User: How does this 86-residue minibinder sit on its target, a NIPSNAP domain-containing protein from Actinomycetes?

Target: MRTYELRAYTLSSREAFDSYRTVHYPRHPTGFAHHGVGLHGLWTAQDGSLVLYALVSYAEGEDPEKVAERFMRSAEFQADMAGFDPSTIVDVTTTRFKPSAGSPLL

Starting binder: QAREELERLLKKIKRMFRERASAEDIAEAMLPLVEEMKKRMDPEMADVYDAIEAKLKRHRERGDADYDELGNILFELIYLLHIRLR

Structure prediction before any mutation:
């Protein structure tokens, strides 16, 4: 079974949030796939806060932090993030899950 | 606490990016942050921190200005601070 991870990225301005959400994050799926990472959804907060939620998954047996760091060091990540100002990231949080019986994501 | 000091160092680096400080000054400011994070790191992540440190030392020695690479390093440091050292 894959490990699932909900990531929450808090951005410092509407402009940075819109850029990250609509330009940079949607570029990731190709590079994600090369590193065994699945993207299952992108969401915004109902309350209007500047938080981007992403549900990702990792191949069985992989250490999620090592995989994420390998991707962040990759040329794919550098290309995905071209033009984005990382100083606008205020906070990153993650919550990890194992699939439960009956889950549509296994 | 050590976490508060790490957060202060990170905020300084973010400000340097926003204010367009030189790449050399940014790389120099990142080294103390990486050094402090290595003292508290999960041993399994040592290769990640060593790679970051090597890149920053290379920038310091050569004086080359590569804002894109430093920006990616900043992204990595933000992730590591919030995920591994929370």
């Amino acid at each position: 079974m894959r490990t699932y991870e909900l990531r929450a990225y808090t951005l410092s301005s509407r402009e940075a949030f819109d850029s990250y959400r609509t330009v940079h994050y949607p570029r990731h799926p190709t590079g994600f796939a090369h590193h065994g990472v699945g993207l299952h959804g992108l969401w915004t907060a109902q309350d209007g806060s500047l938080v981007l939620y992403a549900l990702v998954s990792y191949a069985e047996g992989e250490d999620p932090e090592k995989v994420a760091e390998r991707f962040m060091r990759s040329a794919e990540f550098q290309a995905d993030m071209a033009g984005f100002d990382p100083s606008t990231i205020v906070d990153v949080t993650t919550t990890r899950f194992k699939p439960s019986a009956g889950s549509p994501l296994l | 606490q050590a976490r508060e000091e790490l957060e202060r160092l990170l905020k300084k680096i973010k400000r340097m990016f926003r204010e367009r400080a030189s790449a050399e000054d940014i790389a120099e400011a990142m080294l103390p942050l990486v050094e402090e994070m290595k003292k508290r790191m999960d041993p399994e992540m040592a290769d990640v921190y060593d790679a970051i440190e090597a890149k920053l030392k290379r920038h310091r020695e050569r004086g080359d200005a590569d804002y894109d690479e430093l920006g990616n390093i900043l992204f990595e440091l933000i992730y590591l601070l919030h995920i591994r050292l929370r």

Expert: Mostly through helix 4. The binder's F75 nestles among target Y20, M72, F77, M81, P86 and I89, while its H82 and I83 meet the strand around target V92. Binder K14, on helix 1, hydrogen-bonds to the backbone of target I89, and binder E76 lies near a like charge, target E69. All structures and binding outcomes here are computed, and none has been checked by experiment.

User: Swapping in F17L, N72D and F75W would impair predicted recognition of the target. True?

Expert: True, severely. No reliable pose emerges. Tryptophan may overfill F75's hydrophobic site, and aspartate puts a charge where N72 met target F77 and Q78, but neither swap is tested alone.

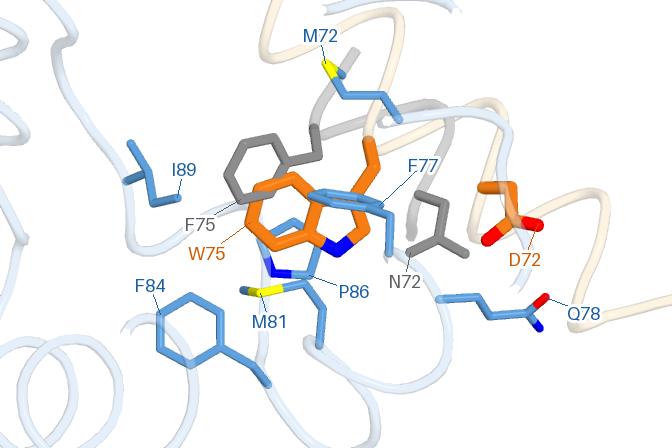
F75W and N72D near target M72, F77 and Q78, with old side chains gray, new ones orange and target residues blue. In every panel, a dashed line is a polar contact in that particular model; the description keeps to bonds found in a majority of the models.

User: Do F75N and L80Y leave predicted binding intact?

Expert: No, they impair it greatly, and the binder cannot be placed with confidence. Small, polar asparagine probably suits F75's greasy surroundings poorly, though adding bulk where L80 met target E69 could also matter.

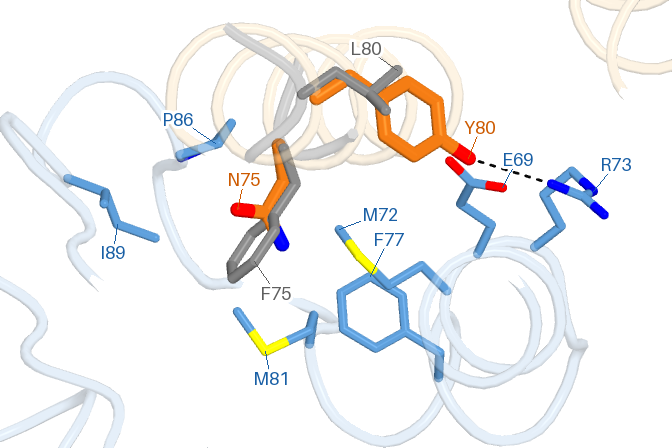
F75N and L80Y near target E69, M72 and F77.

User: Is the G71V, E76K design a worse predicted binder than the start?

Expert: Yes, worse, although K76 turns repulsion from target E69 into a salt bridge and V71 rests against target P86. F75 loses target Y20, and N72 loses target F77 and Q78, which may outweigh those gains.

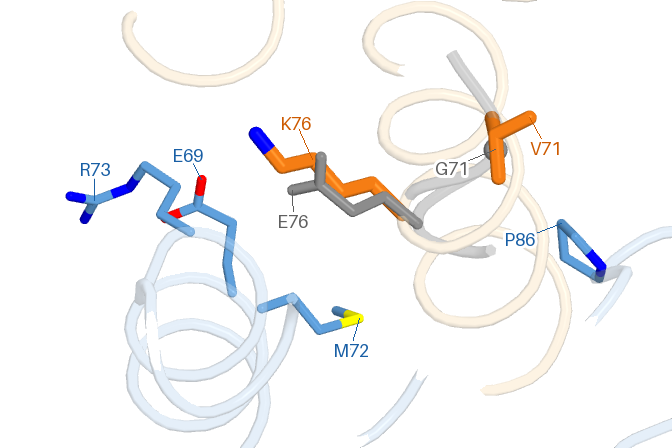
E76K and G71V near target E69, R73 and P86.

User: Is the H82P, R84F design predicted to be the better binder?

Expert: No, predicted worse. The pose shifts, and both H82's hydrogen bond to target D91 and R84's salt bridge to target E65 disappear. Proline may also distort helix 4.

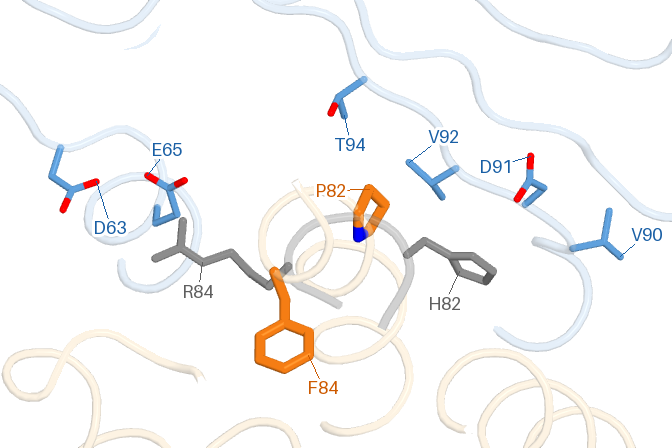
H82P and R84F near target E65, D91 and V92.

User: Suppose V48I and I78A were present. Would predicted binding be poorer?

Expert: Yes, much poorer, with no trustworthy pose. V48, on helix 3, lay against target E69, and I78 against target I89. Alanine plausibly leaves a gap in that hydrophobic contact, but either swap could be responsible.

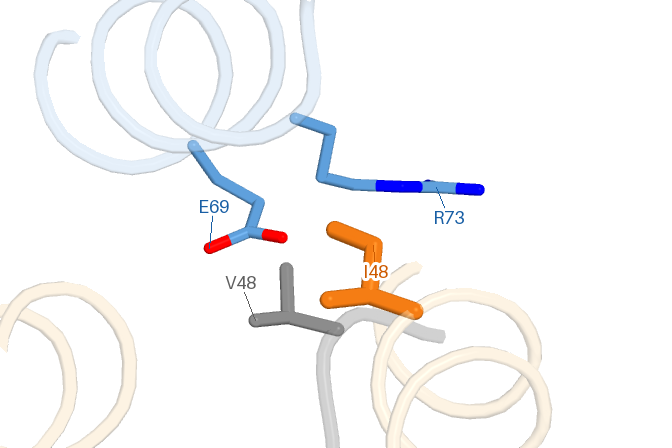
V48I near target E69 and R73.

User: Does the A51D, E76R design retain less predicted affinity than the start?

Expert: No, it holds more. A51 had no stable contact, whereas D51 forms a salt bridge with target R73. R76 pairs with target E69, which repelled the old glutamate. Aspartate may also offset R76's closeness to the positive target R73. Both swaps carry forward into the best design so far.

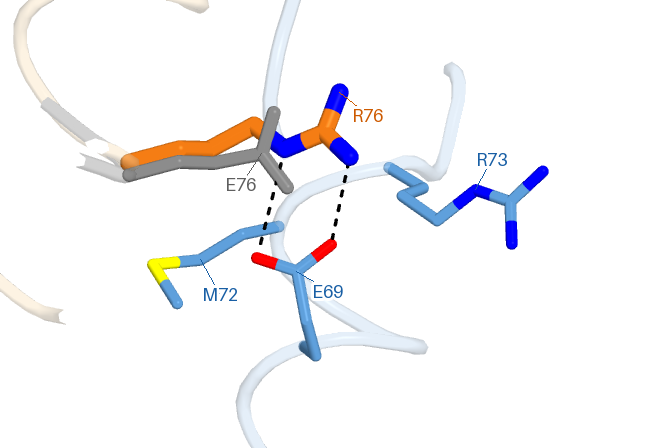
E76R near target E69, M72 and R73.

User: Adding K14V, G71W and H82K would impair predicted recognition. True?

Expert: True. W71 leans on target P86, but V14 cannot hydrogen-bond to the backbone of target I89, and K82 trades target D91 and V92 for V90. F75 also slips from target Y20 and I89. These losses may add up.

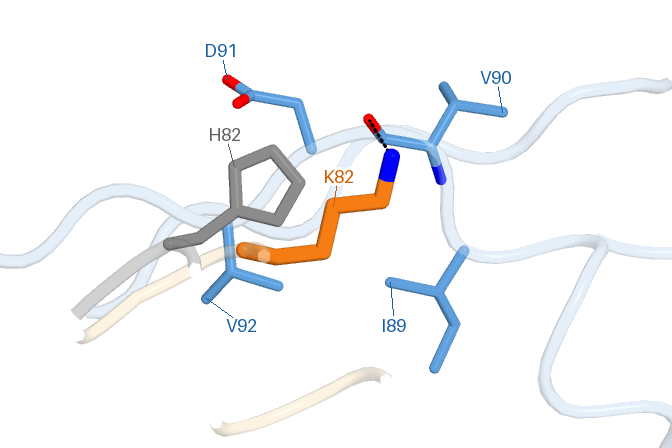
H82K near target V90, D91 and V92.

User: Do R18F, E44D and I78E leave predicted binding intact?

Expert: No, it falls sharply. F18 and D44 keep their predecessors' contacts, but E78 sets a charge against hydrophobic target I89 and V92, making it the likeliest cause. F75 also loses target Y20 and M72.

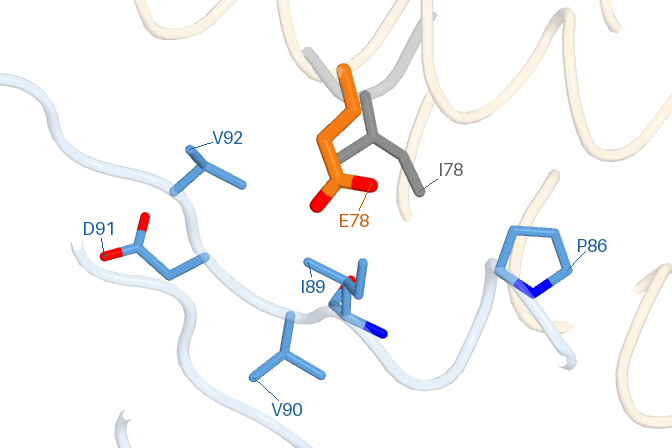
I78E near target I89 and V92.

User: Is the E44Q, E69Y, I78K design predicted to bind worse than the best so far?

Expert: Yes, far worse, with no dependable pose. Previously, the backbone of loop residue E44 bonded to target K66, and the binder's own E69 only grazed target Q78. Lysine, like glutamate, probably suits I78's nonpolar spot badly, though it isn't isolated.

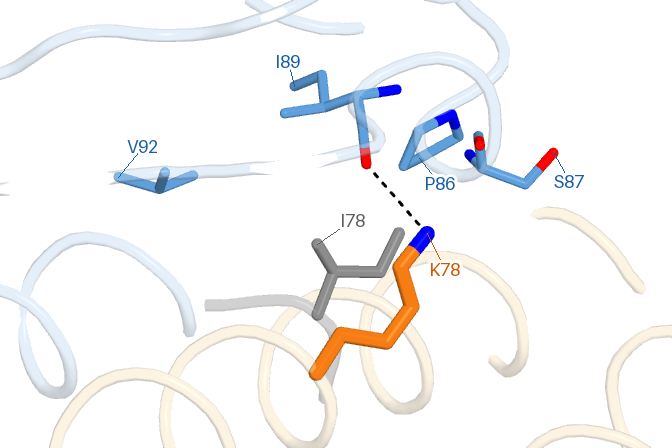
I78K near target P86, I89 and V92.

User: Is the R76Q, L80F design predicted to bind better?

Expert: No, predicted comparable, so neither swap is kept. Q76 still touches target M72 but gives up both the salt bridge to target E69 and the repulsion from target R73. F80 covers target E69 and M72, perhaps compensating.

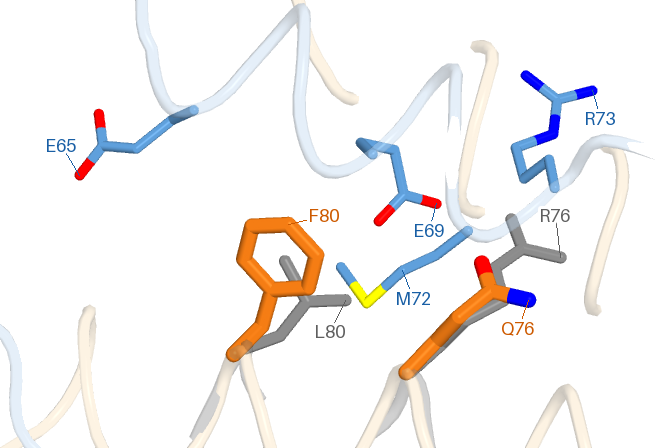
R76Q and L80F near target E69, M72 and R73.

User: Suppose R18H and R84H were present. Would the model make this a poorer binder?

Expert: No, a better one, and both swaps stay. H18 brushes target D85 as well as S87, while H84 remains against target E65 without arginine's salt bridge. The contacts don't explain the gain, but that bridge appears dispensable.

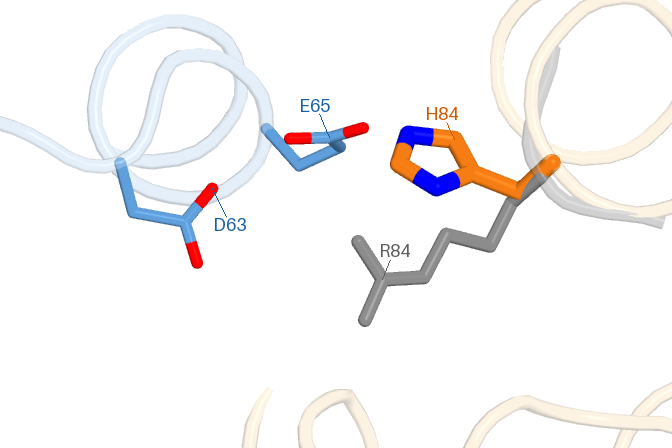
R84H near target D63 and E65.

User: Does the F17N, K55Q, I83H design retain less predicted affinity than the best so far?

Expert: Yes, less. N17 hydrogen-bonds to target D85, and H83 to target E5, T94 and R96, while Q55 still just skims target R73. However, position 83 leaves target V92, and L74 leaves target S87. The new polar bonds may not repay that lost packing.

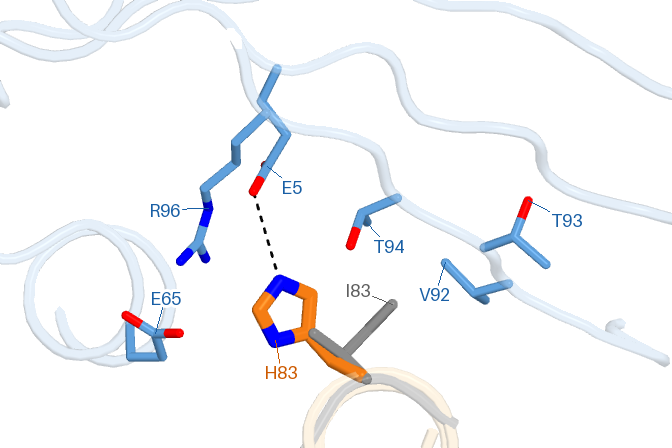
I83H near target E5, V92, T94 and R96.

User: N72V, I83T and H84T would impair predicted recognition. True?

Expert: Not true; it is predicted to improve, and all three are kept. V72 gives up a hydrogen bond to the backbone of target M72 but lies against target F77 and Q78. T83 retains target V92 and T94, and T84 retains target E65. Binder Y79 now reaches target Y9 and hydrogen-bonds to target R7, so the compact side chains may let helix 4 settle better.

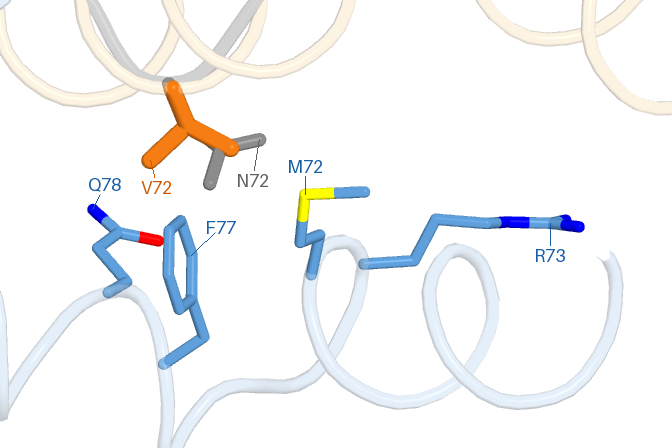
N72V near target M72, F77 and Q78.

User: Do H18F and F75A leave predicted binding intact?

Expert: No, they weaken it. Alanine keeps only target F77 and P86 from F75's site, probably leaving it underfilled. F18 also cannot make the hydrogen bond that H18 by now has with target D85.

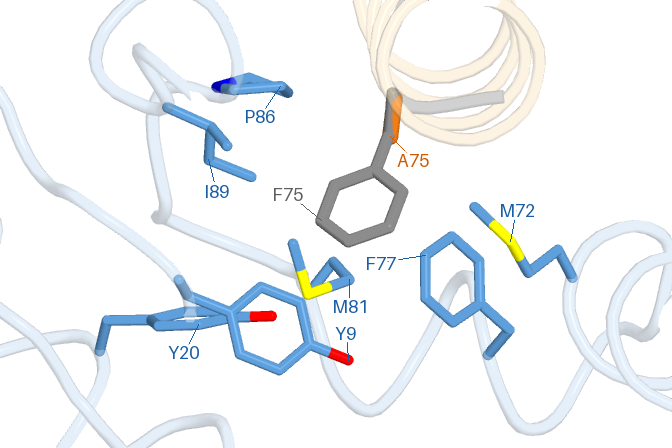
F75A near target Y20, M72, F77, M81 and P86.

User: Is the E44D, L80T design a worse predicted binder than the best so far?

Expert: No, they're comparable, and the swaps are dropped. D44 exchanges a backbone bond with target K66 for a salt bridge and escapes repulsion from target D63. Meanwhile, D47 and D51 lose their bridges to target K66 and R73, and T80 loosens against target E69. The changes seem to cancel.

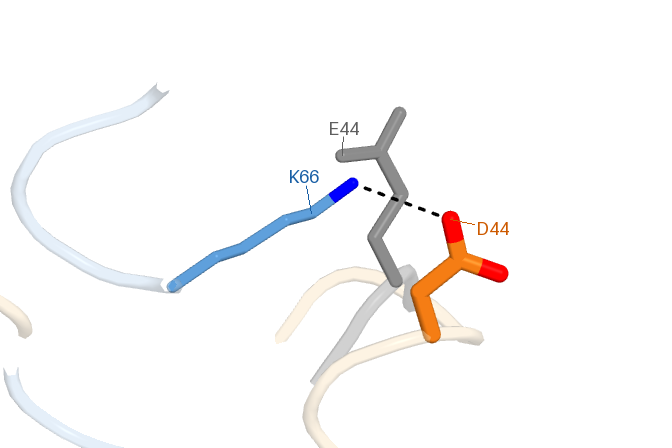
E44D near target K66, with the old binder laid onto the new pose.

User: Is the K14R, D51L design predicted to be the better binder?

Expert: No, predicted far worse. R14 keeps lysine's contacts and adds a bond to the backbone of target V90, while L51 loses target R73 altogether. That suggests D51L, yet the previous design shed the same bridge harmlessly, so the explanation is incomplete.

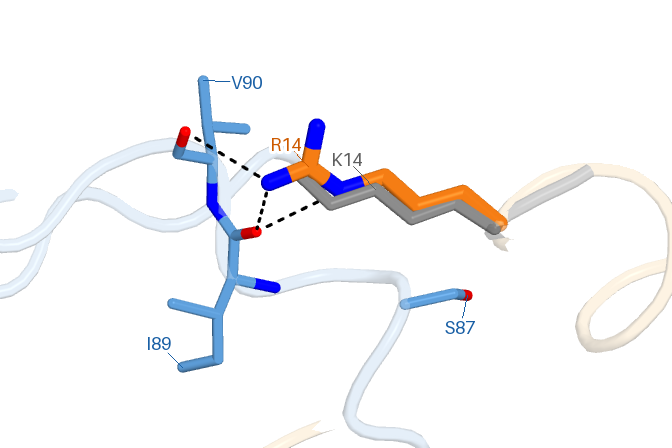
K14R near target S87, I89 and V90.

User: Suppose K14T and R76V were present. Would predicted binding be poorer?

Expert: Yes, much poorer. T14 loses the hydrogen bond to the backbone of target I89. V76 keeps target M72 but no longer reaches target E69 or R73. Both shorter side chains give something up, so either could be the cause.

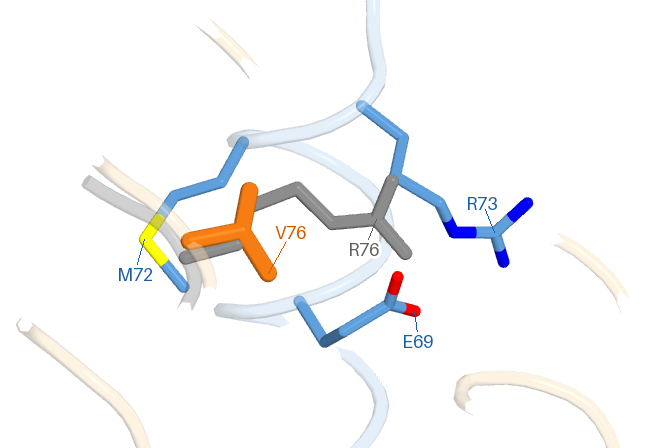
R76V near target E69, M72 and R73.

User: Does the F17H, R76V design retain less predicted affinity than the best so far?

Expert: Yes, far less. H17 touches target P86 just as F17 did, and V76 again keeps only target M72. The shared swap points toward valine. Since glutamine was tolerated alongside L80F, valine's short, branched shape may matter more than the missing salt bridge.

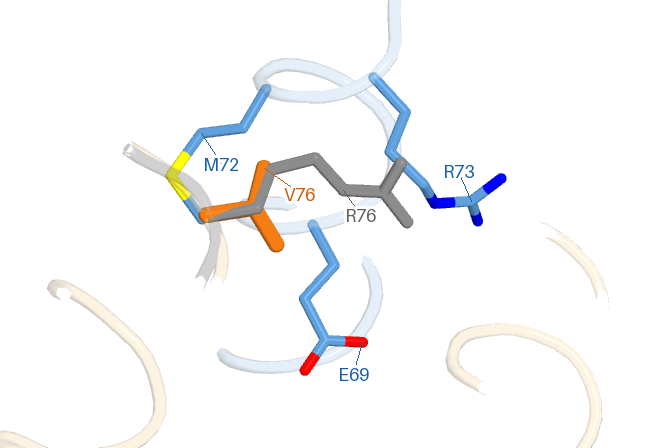
R76V beside target E69, M72 and R73.

User: Which design is best overall?

Expert: The one carrying R18H, A51D, N72V, E76R, I83T and R84T. It is predicted to bind far better than the start, with a confidently modelled interface.

Sequence: QAREELERLLKKIKRMFHERASAEDIAEAMLPLVEEMKKRMDPEMADVYDDIEAKLKRHRERGDADYDELGVILFRLIYLLHTTLR

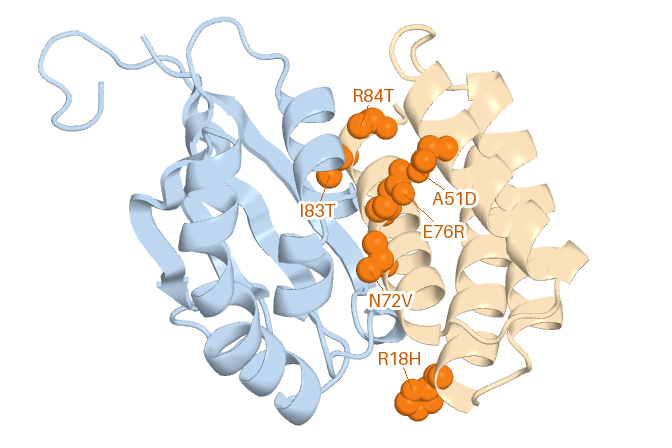
The whole final complex, with the target pale blue, the binder pale orange and side chains that differ from the start as orange spheres.

User: What does this target want from a binder?

Expert: The predictions favor a hydrophobic center on the binder's helix 4: F75 filling the site around target M72 and F77, I78 against target I89, and Y79 reaching target R7 and Y9. Compact V72, T83 and T84 work well together around it.

At the edges, they favor binder D51 with R76, complementing target R73 and E69. They also favor keeping K14's bond to the backbone of target I89, and histidines at 18 and 82 bonding to target D85 and D91. Binder positions 44 and 80 look more tolerant.

The predictions argue against replacing F75, shrinking or charging I78, and placing valine at 76 or proline at 82. Because every design combines swaps, each preference is an inference, and extra hydrogen bonds or salt bridges do not by themselves ensure better predicted binding.